Engineer: The target is the PhoP regulatory network protein YrbL from Desulfofustis sp., possibly one domain of it: MITLDDNSMIGRGTLRACYLHPQDETLIIKVGRADRVGGNDANRKEFLSFQKINKRHDKLDHISRCHGFVETDRGEGLVCDCIRDSSGEISQTIWNIVVHEDVCDIENILEVARTFCDYLIDNDLFLFDINLKNIVLRKDRDNNYRAYAIDLKGPYDNKEFLQLSSRITFLGRKKLKRRSKQLLERIVEFREQREQLKKLAR

The starting nanobody, numbered sequentially along its chain: QVQLQESGGGLVQPGGSLRLSCAASGSIASIKIMGWYRQAPGKQRELVAAITSIGIIFYADSVKGRFTISRDNAKNTVYLQMNSLKPEDTAVYYCTATVRSASPIYWGQGTQVTVSS

Folding the sequences together gives this model.
């Protein structure tokens, strides 16, 4: 049984908290929050999504992989990749970069996000919950970014969806295109809100 | 066009807590940033905390770790939870709303917070 330290928490969402794996810095553990219901269900749905994606695709270049479950002193945990920059630092979400960094190359971030969304569309990876908090940007030695999805939500628990017809594939791609446009618009809007707030604070 | 209704001020001992509330009405769909300024006697107004409609938050250094701003977008209400209050926090606290970057700031009437033994 793995003991989780509050100091190793690297993120907290609505239903789950995310901790560094105490024995492997390349991994994280997602556990349900004690003050919330549904964290275990969210973990099972994410793992199912990964299993279905992994069966359908020979190469997964832009996702945080799921490795299964472990028992922790805070309940059952889902083990996933910890995406790290080439420097070794934990890669930041688009949210953190856009909202918290004083220097932000917004045009580069938009280009990287667009490339990521095109990857999802081109590979029929129907992760419809693409938002600034679910995408991390790994920075390489040359300061180039590569985007990774870190919360694999899609319709993969639906058997009818998993038997993809041409019509279902078309609708899925159409939905991804709409969500991609929304993501890009939100990146711009959120940076503008950050800049407006900093102006007030001066 | 935007009306701000403040509540929750008062007198509290050092180390105590207060929770300020501010409800916005009128042309509320256009509100981007809500926040709190304060002004102590003989001092300039200072921004204490602000929060955007998407949850981006600013705190003045003097209140970080002690004050918490939050926003209920469904009620168009902003809250300021003030913990570990010090005599230096004594001021009139004003709720504010900003609708766009070039617009004037809308101000509430203010609520007195007094931290005294």
């Amino acid at each position: 049984m793995i003991t989780l330290d509050d100091n190793s928490m690297i993120g907290r969402g609505t239903l789950r908290a995310c901790y560094l794996h105490p024995q492997d810095e390349t991994l994280i553990i997602k556990v349900g929050r004690a003050d919330r219901v549904g964290g275990n269900d969210a973990n099972r749905k994410e793992f199912l999504s990964f299993q279905k994606i992994n069966k359908r695709h020979d190469k997964l270049d832009h996702i945080s992989r799921c490795h299964g479950f472990v028992e922790t002193d805070r309940g059952e945990g889902l083990v996933c990749d910890c995406i790290r920059d080439s420097s070794g630092e934990i890669s930041q979400t688009i949210w953190n970069i856009v909202v918290h960094e004083d220097v932000c190359d917004i045009e580069n971030i938009l280009e990287v996000a667009r490339t990521f969304c095109d990857y999802l569309i081109d590979n029929d990876l129907f992760l419809f919950d693409i938002n600034l908090k679910n995408i991390v940007l790994r920075k390489d030695r040359d300061n180039n970014y590569r985007a990774y999805a870190i919360d694999l939500k899609g319709p993969y628990d639906n058997k009818e969806f998993l038997q993809l017809s041409s019509r279902i594939t078309f609708l899925g791609r159409k939905k991804l295109k709409r969500r991609s446009k929304q993501l890009l618009e939100r990146i711009v809007e959120f940076r503008e809100q950050r800049e407006q707030l900093k102006k007030l604070a001066r | 066009q935007v009306q701000l209704q403040e509540s929750g001020g008062g007198l509290v001992q050092p180390g105590g807590s207060l929770r300020l509330s501010c409800a916005a009405s009128g042309s509320i769909a256009s509100i981007k940033i809500m926040g709190w300024y304060r002004q102590a006697p003989g001092k300039q107004r200072e921004l204490v905390a602000a929060i955007t409609s998407i949850g981006i938050i600013f705190y003045a250094d003097s209140v970080k770790g002690r004050f918490t701003i939050s926003r209920d977008n469904a009620k168009n209400t902003v809250y300021l939870q003030m913990n570990s209050l010090k005599p230096e926090d004594t001021a009139v606290y004003y709720c504010t709303a900003t609708v766009r970057s070039a617009s004037p700031i809308y101000w509430g009437q203010g609520t007195q917070v007094t931290v005294s033994s």

Analyst: All structures and binding outcomes here are predictions, with no experiment behind them.

Engineer: Does mutating the binder with T98G and I105K do anything to binding at all?

Analyst: Yes, it greatly weakens predicted binding. Both original CDR3 residues only graze target L200, yet the variant cannot be placed reliably on the target. Such light contacts don't explain so large a loss. The starting design remains our reference.

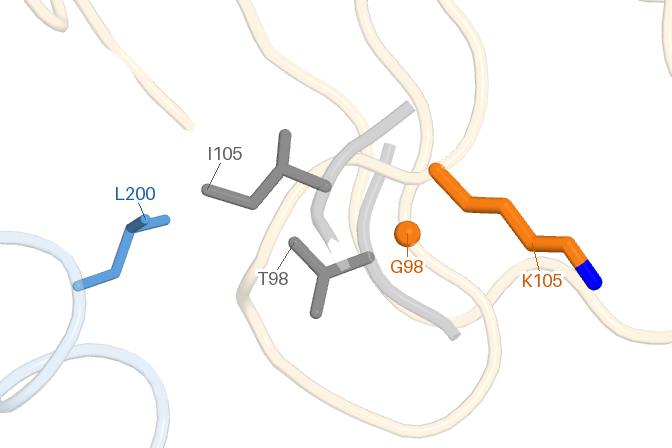
T98G and I105K near target L200, with old side chains gray, new ones orange and target residues blue. Here and below, any dashes link polar atoms that lie close in one sampled model; the text goes by what most predictions agree on, which may be fewer bonds.

Engineer: Assume I56L and V99K are introduced. Is binding predicted to drop?

Analyst: No, it's predicted to rise, and this variant becomes the reference. In CDR2, I56 rests against target W95, V99, Q193, R194 and L197, while leucine keeps only V99 and R194. In CDR3, the binder's own V99 has no lasting contact, and lysine there brushes target Q196. The backbone of binder I54 also gains a hydrogen bond to target Q193. That may outweigh the lost packing, though neither mutation can be credited alone.

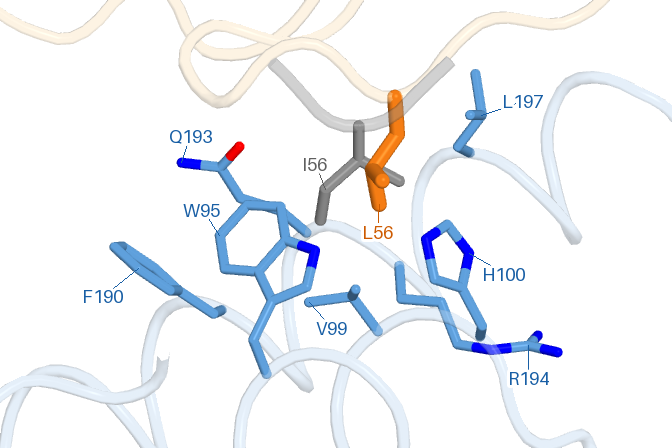
I56L among target W95, V99, Q193, R194 and L197.

Engineer: I54L with I105L: keep or toss, binding-wise?

Analyst: Keep; predicted binding improves, so this is the new reference. At CDR2 position 54, leucine trades target W95 for E189, retaining F190, Q193 and the backbone hydrogen bond. Binder L56 picks up target W95 and F190, and framework L47 meets target A201. Position 105 loses its faint touch on target L200, and binder K32 loses a salt bridge to target E189. The neighboring leucines may together fit this largely nonpolar patch better.

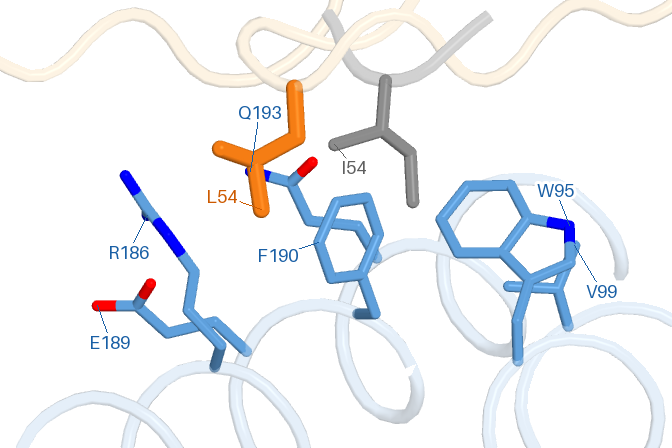
I54L beside target W95, E189, F190 and Q193.

Engineer: Rate I33F, L54E and S101G as a modification to binding.

Analyst: Very harmful, by prediction, with no dependable bound arrangement. In the reference, CDR1's I33 nestles against target Q196, L197 and L200, L54 lies against target E189, F190 and Q193, and CDR3's S101 skims target Q196. Phenylalanine may be too bulky at 33, and glutamate may be repelled by E189, but their effects can't be separated.

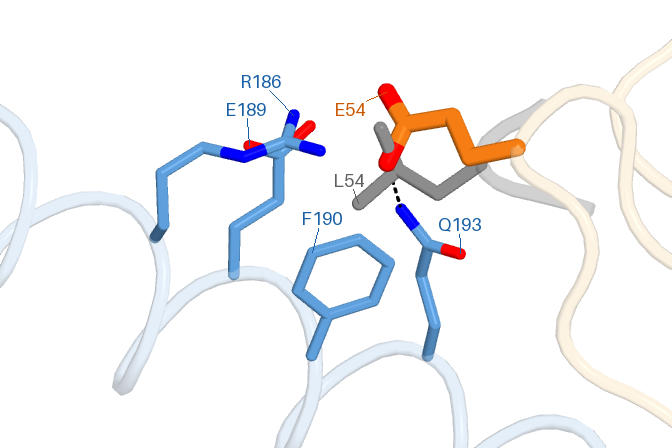
L54E with target R186, E189, F190 and Q193.

Engineer: Tighter or looser binding after K32Y and I33R?

Analyst: Much looser, as modelled, and the binder's placement becomes uncertain. In CDR1, K32 only brushes target Q193 and Q196, whereas I33 sits against target Q196, L197 and L200. Putting a long, charged arginine against those leucines is the likelier problem.

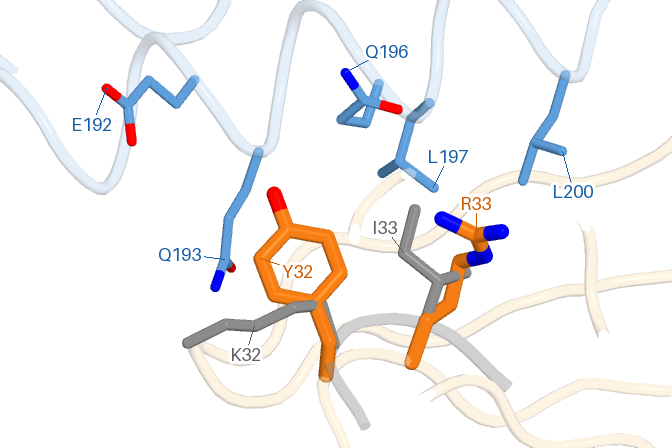
I33R and K32Y near target E192, Q193, Q196, L197 and L200.

Engineer: Do I33L and L54R change binding at all?

Analyst: Yes, they weaken it in the prediction. Leucine at 33 keeps isoleucine's partners. Arginine at 54 holds on to target F190 and Q193, including the backbone hydrogen bond, but stops packing against E189 and comes close to target R186. Repulsion between the positive charges plausibly contributes.

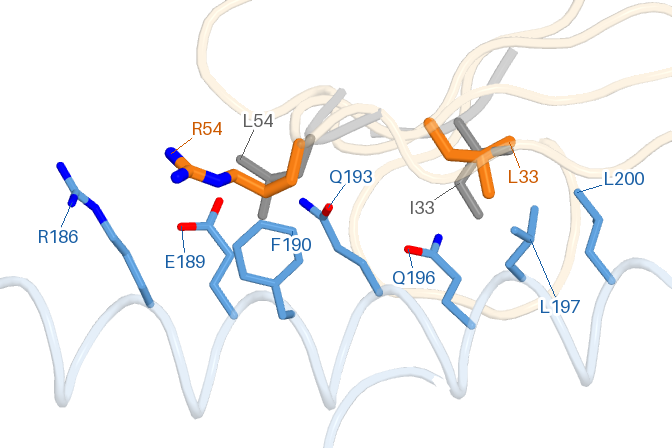
L54R and I33L with target R186, E189, F190, Q193, L197 and L200.

Engineer: Suppose A50F and I57Y go in. Is binding expected to fall?

Analyst: Yes, it's expected to fall sharply. Both original CDR2 residues lightly touch target L197. Tyrosine at 57 does the same, while phenylalanine at 50 packs against target L197 and L200. Contact increases, so the contacts don't account for the loss.

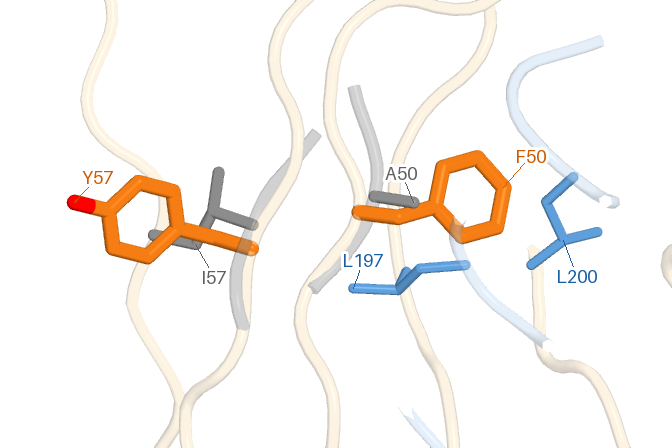
A50F and I57Y beside target L197 and L200.

Engineer: Keep or toss I33H, L54F and F58Y?

Analyst: Toss; computed binding is far worse, and no credible complex emerges. In the reference, I33 covers target L197 and L200, L54 meets target F190, and CDR2's F58 lies on target L197 and A201. A polar histidine may suit the leucines poorly, although the other mutations could share the blame.

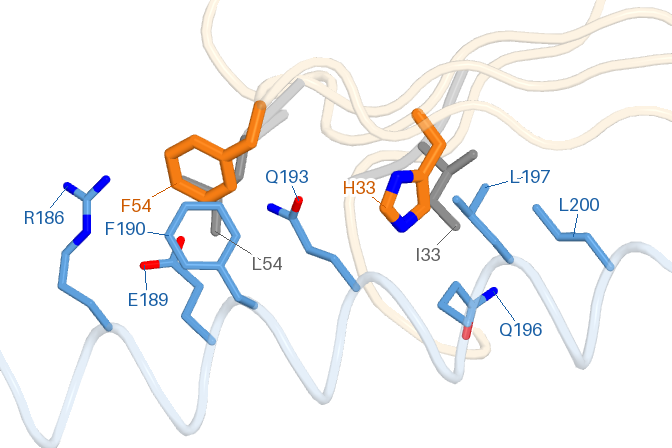
L54F and I33H with target F190, Q193, Q196, L197 and L200.

Engineer: How do you rate S53T with F58L?

Analyst: Most likely neutral for predicted binding, so the reference stays. Threonine at CDR2 position 53 preserves serine's hydrogen bond to target Q193, and leucine at 58 meets target L197 and A201 as phenylalanine does. This suggests that 58 doesn't need an aromatic ring.

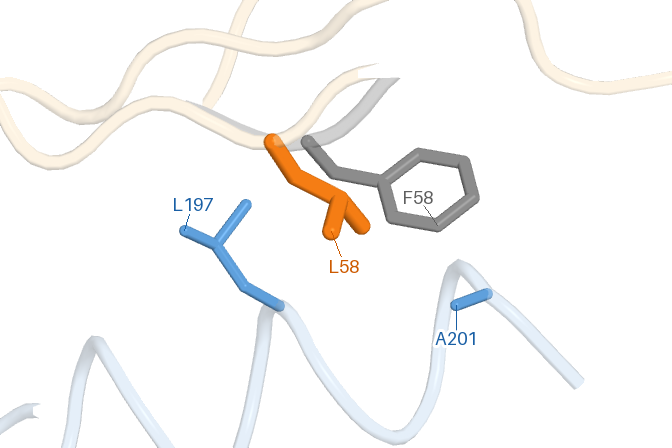
F58L next to target L197 and A201.

Engineer: Is binding tighter or looser with K32R and L56F?

Analyst: Looser, the prediction says. Where K32 makes only glancing contact, arginine forms a salt bridge with target E192, packs against Q193 and hydrogen-bonds to Q196. Phenylalanine at 56 keeps leucine's other partners but loses target W95. A poorer fit there may outweigh the new polar contacts, though neither mutation appears alone.

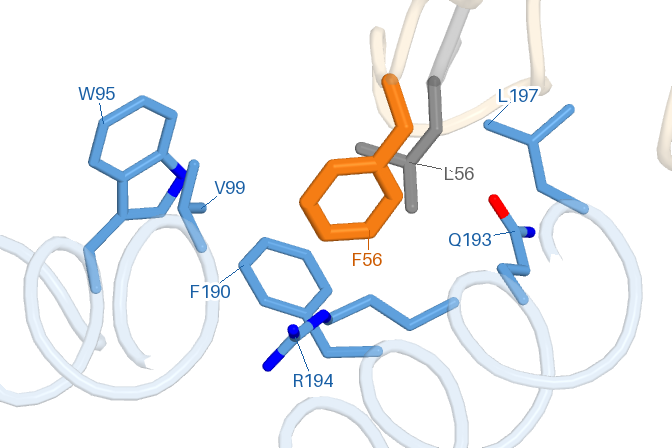
L56F among target W95, V99, F190, Q193 and R194.

Engineer: Do F58Y and R100Y do anything to binding?

Analyst: Not really; they're predicted to be neutral and aren't carried forward. Tyrosine at 58 still lies on target L197 and A201, and CDR3 position 100 just grazes target Q196 with either side chain. This tolerance suggests that I33H or L54F drives the loss in the earlier variant containing F58Y.

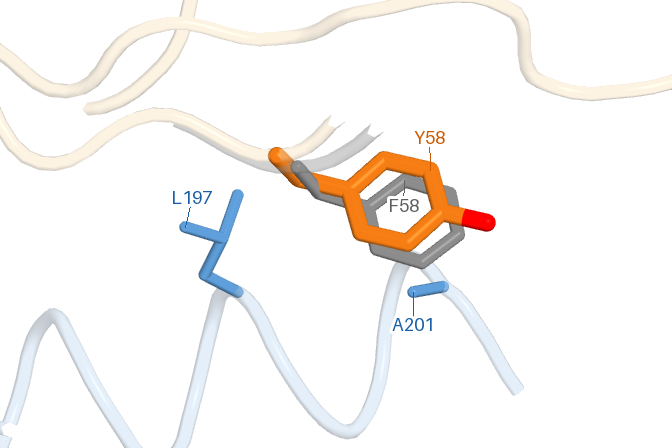
F58Y next to target L197 and A201.

Engineer: Assume T52S, T98Q and S103D are introduced. Does predicted binding drop?

Analyst: No, predicted binding rises, making this the reference. In CDR3, T98 has no persistent contact, but the longer glutamine reaches target Q196 with a hydrogen bond, a plausible source of the gain. In CDR2, serine at 52 keeps threonine's hydrogen bond and packing with target Q193, although both it and binder F58 stop packing against target L197. Position 103 stays clear of the target either way.

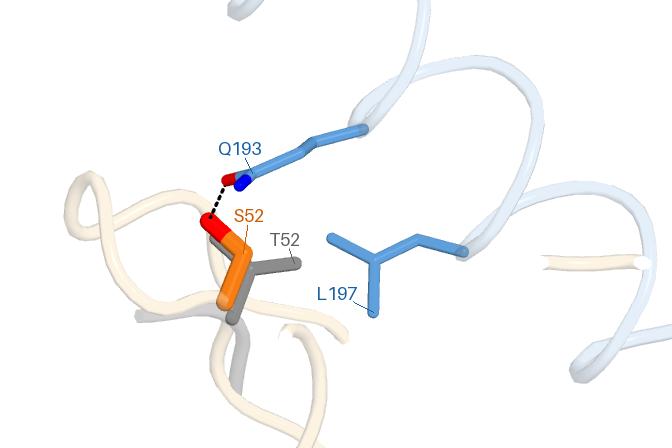
T52S beside target Q193 and L197.

Engineer: S52A, L54E and I57P: keep or toss?

Analyst: Toss; modelled binding worsens greatly, leaving no trustworthy placement. Alanine removes the hydroxyl of S52, which hydrogen-bonds to target Q193. Glutamate puts a charge where L54 lies against target R186, E189, F190 and Q193. I57 only skims target L197, but proline could strain the backbone. Both variants with L54E fare badly, which casts suspicion on it without isolating it.

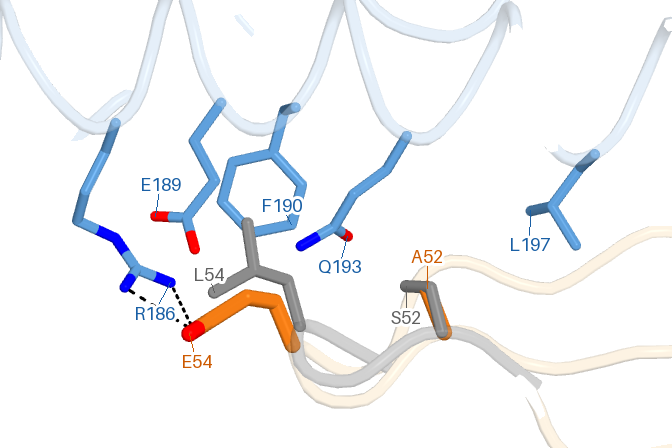
L54E and S52A with target R186, E189, F190, Q193 and L197.

Engineer: Rate I33V, S52G and I57P for binding.

Analyst: Most likely harmful, going by the prediction. Valine at 33 retains target Q196, L197 and L200. Glycine at 52 loses the hydrogen bond to target Q193 and only brushes Q193 and L197. Position 57 loses its faint contact with L197, while binder L56 gains packing there. The missing hydrogen bond is a reasonable suspect.

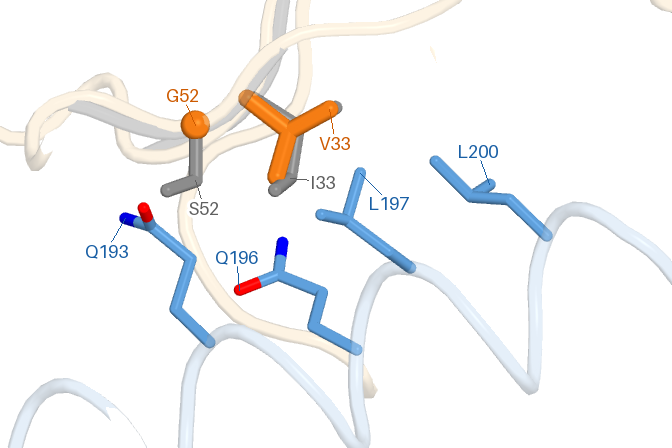
I33V and S52G near target Q193, Q196, L197 and L200, with the old binder laid onto the new pose.

Engineer: Tighter or looser after S52G, L56F and S101N?

Analyst: Far looser, as computed. Position 52 again loses its hydrogen bond to target Q193, and phenylalanine at 56 again loses target W95. Asparagine at 101 keeps target Q196 and adds K199, and binder K32 and S53 gain backbone hydrogen bonds to Q193, but these apparently don't compensate.

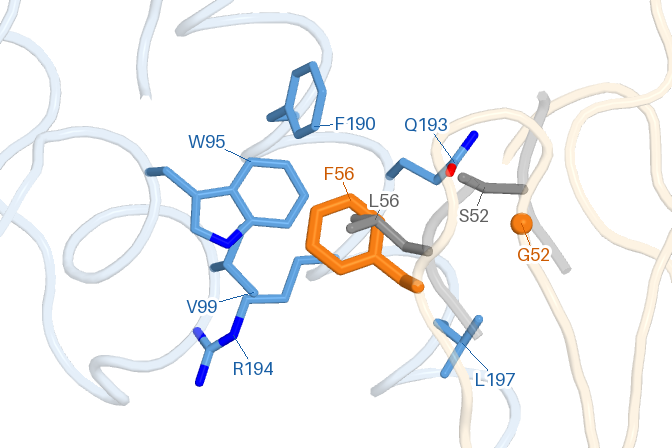
L56F and S52G among target W95, V99, F190, Q193 and R194.

Engineer: Which design is best overall?

Analyst: The one carrying T52S, I54L, I56L, T98Q, V99K, S103D and I105L. Its predicted binding is far better than the starting design's, with moderate confidence in the interface.

Its sequence is: QVQLQESGGGLVQPGGSLRLSCAASGSIASIKIMGWYRQAPGKQRELVAAISSLGLIFYADSVKGRFTISRDNAKNTVYLQMNSLKPEDTAVYYCTAQKRSADPLYWGQGTQVTVSS

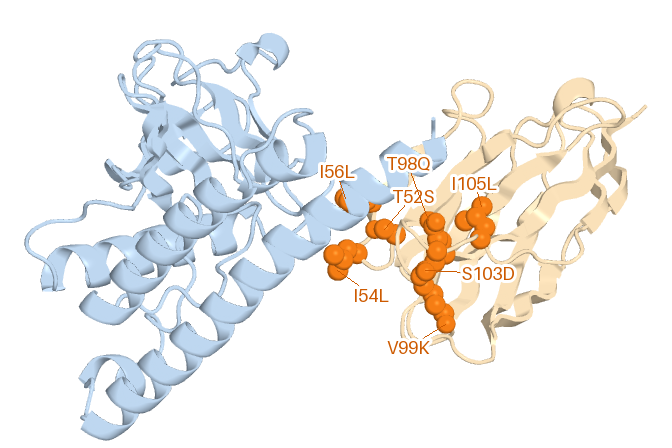
The whole final complex, with the target pale blue, the binder pale orange and side chains that differ from the start as orange spheres.

Engineer: What does this target want from a binder?

Analyst: The predictions favor medium-sized aliphatic side chains against its helices: I33 on target L197 and L200, L54 on target F190, and L56 on target W95, V99 and F190. Binder L47, F58 and L105 extend the cover over target L200 and A201, and 58 appears to accept leucine or tyrosine too.

They also favor hydrogen bonds to the target's glutamines. Q193 pairs with small hydroxyl residues at binder positions 52 and 53 and with the backbone at 54. Q196 pairs with binder Q98 and the backbone at 99.

Because the mutations come in groups, the cautions are inferences. The predictions disfavor rings or charge at 33, either charge at 54, phenylalanine at 50 or 56, and losing the hydroxyl at 52. Extra contacts elsewhere don't reliably make up for disturbing this core.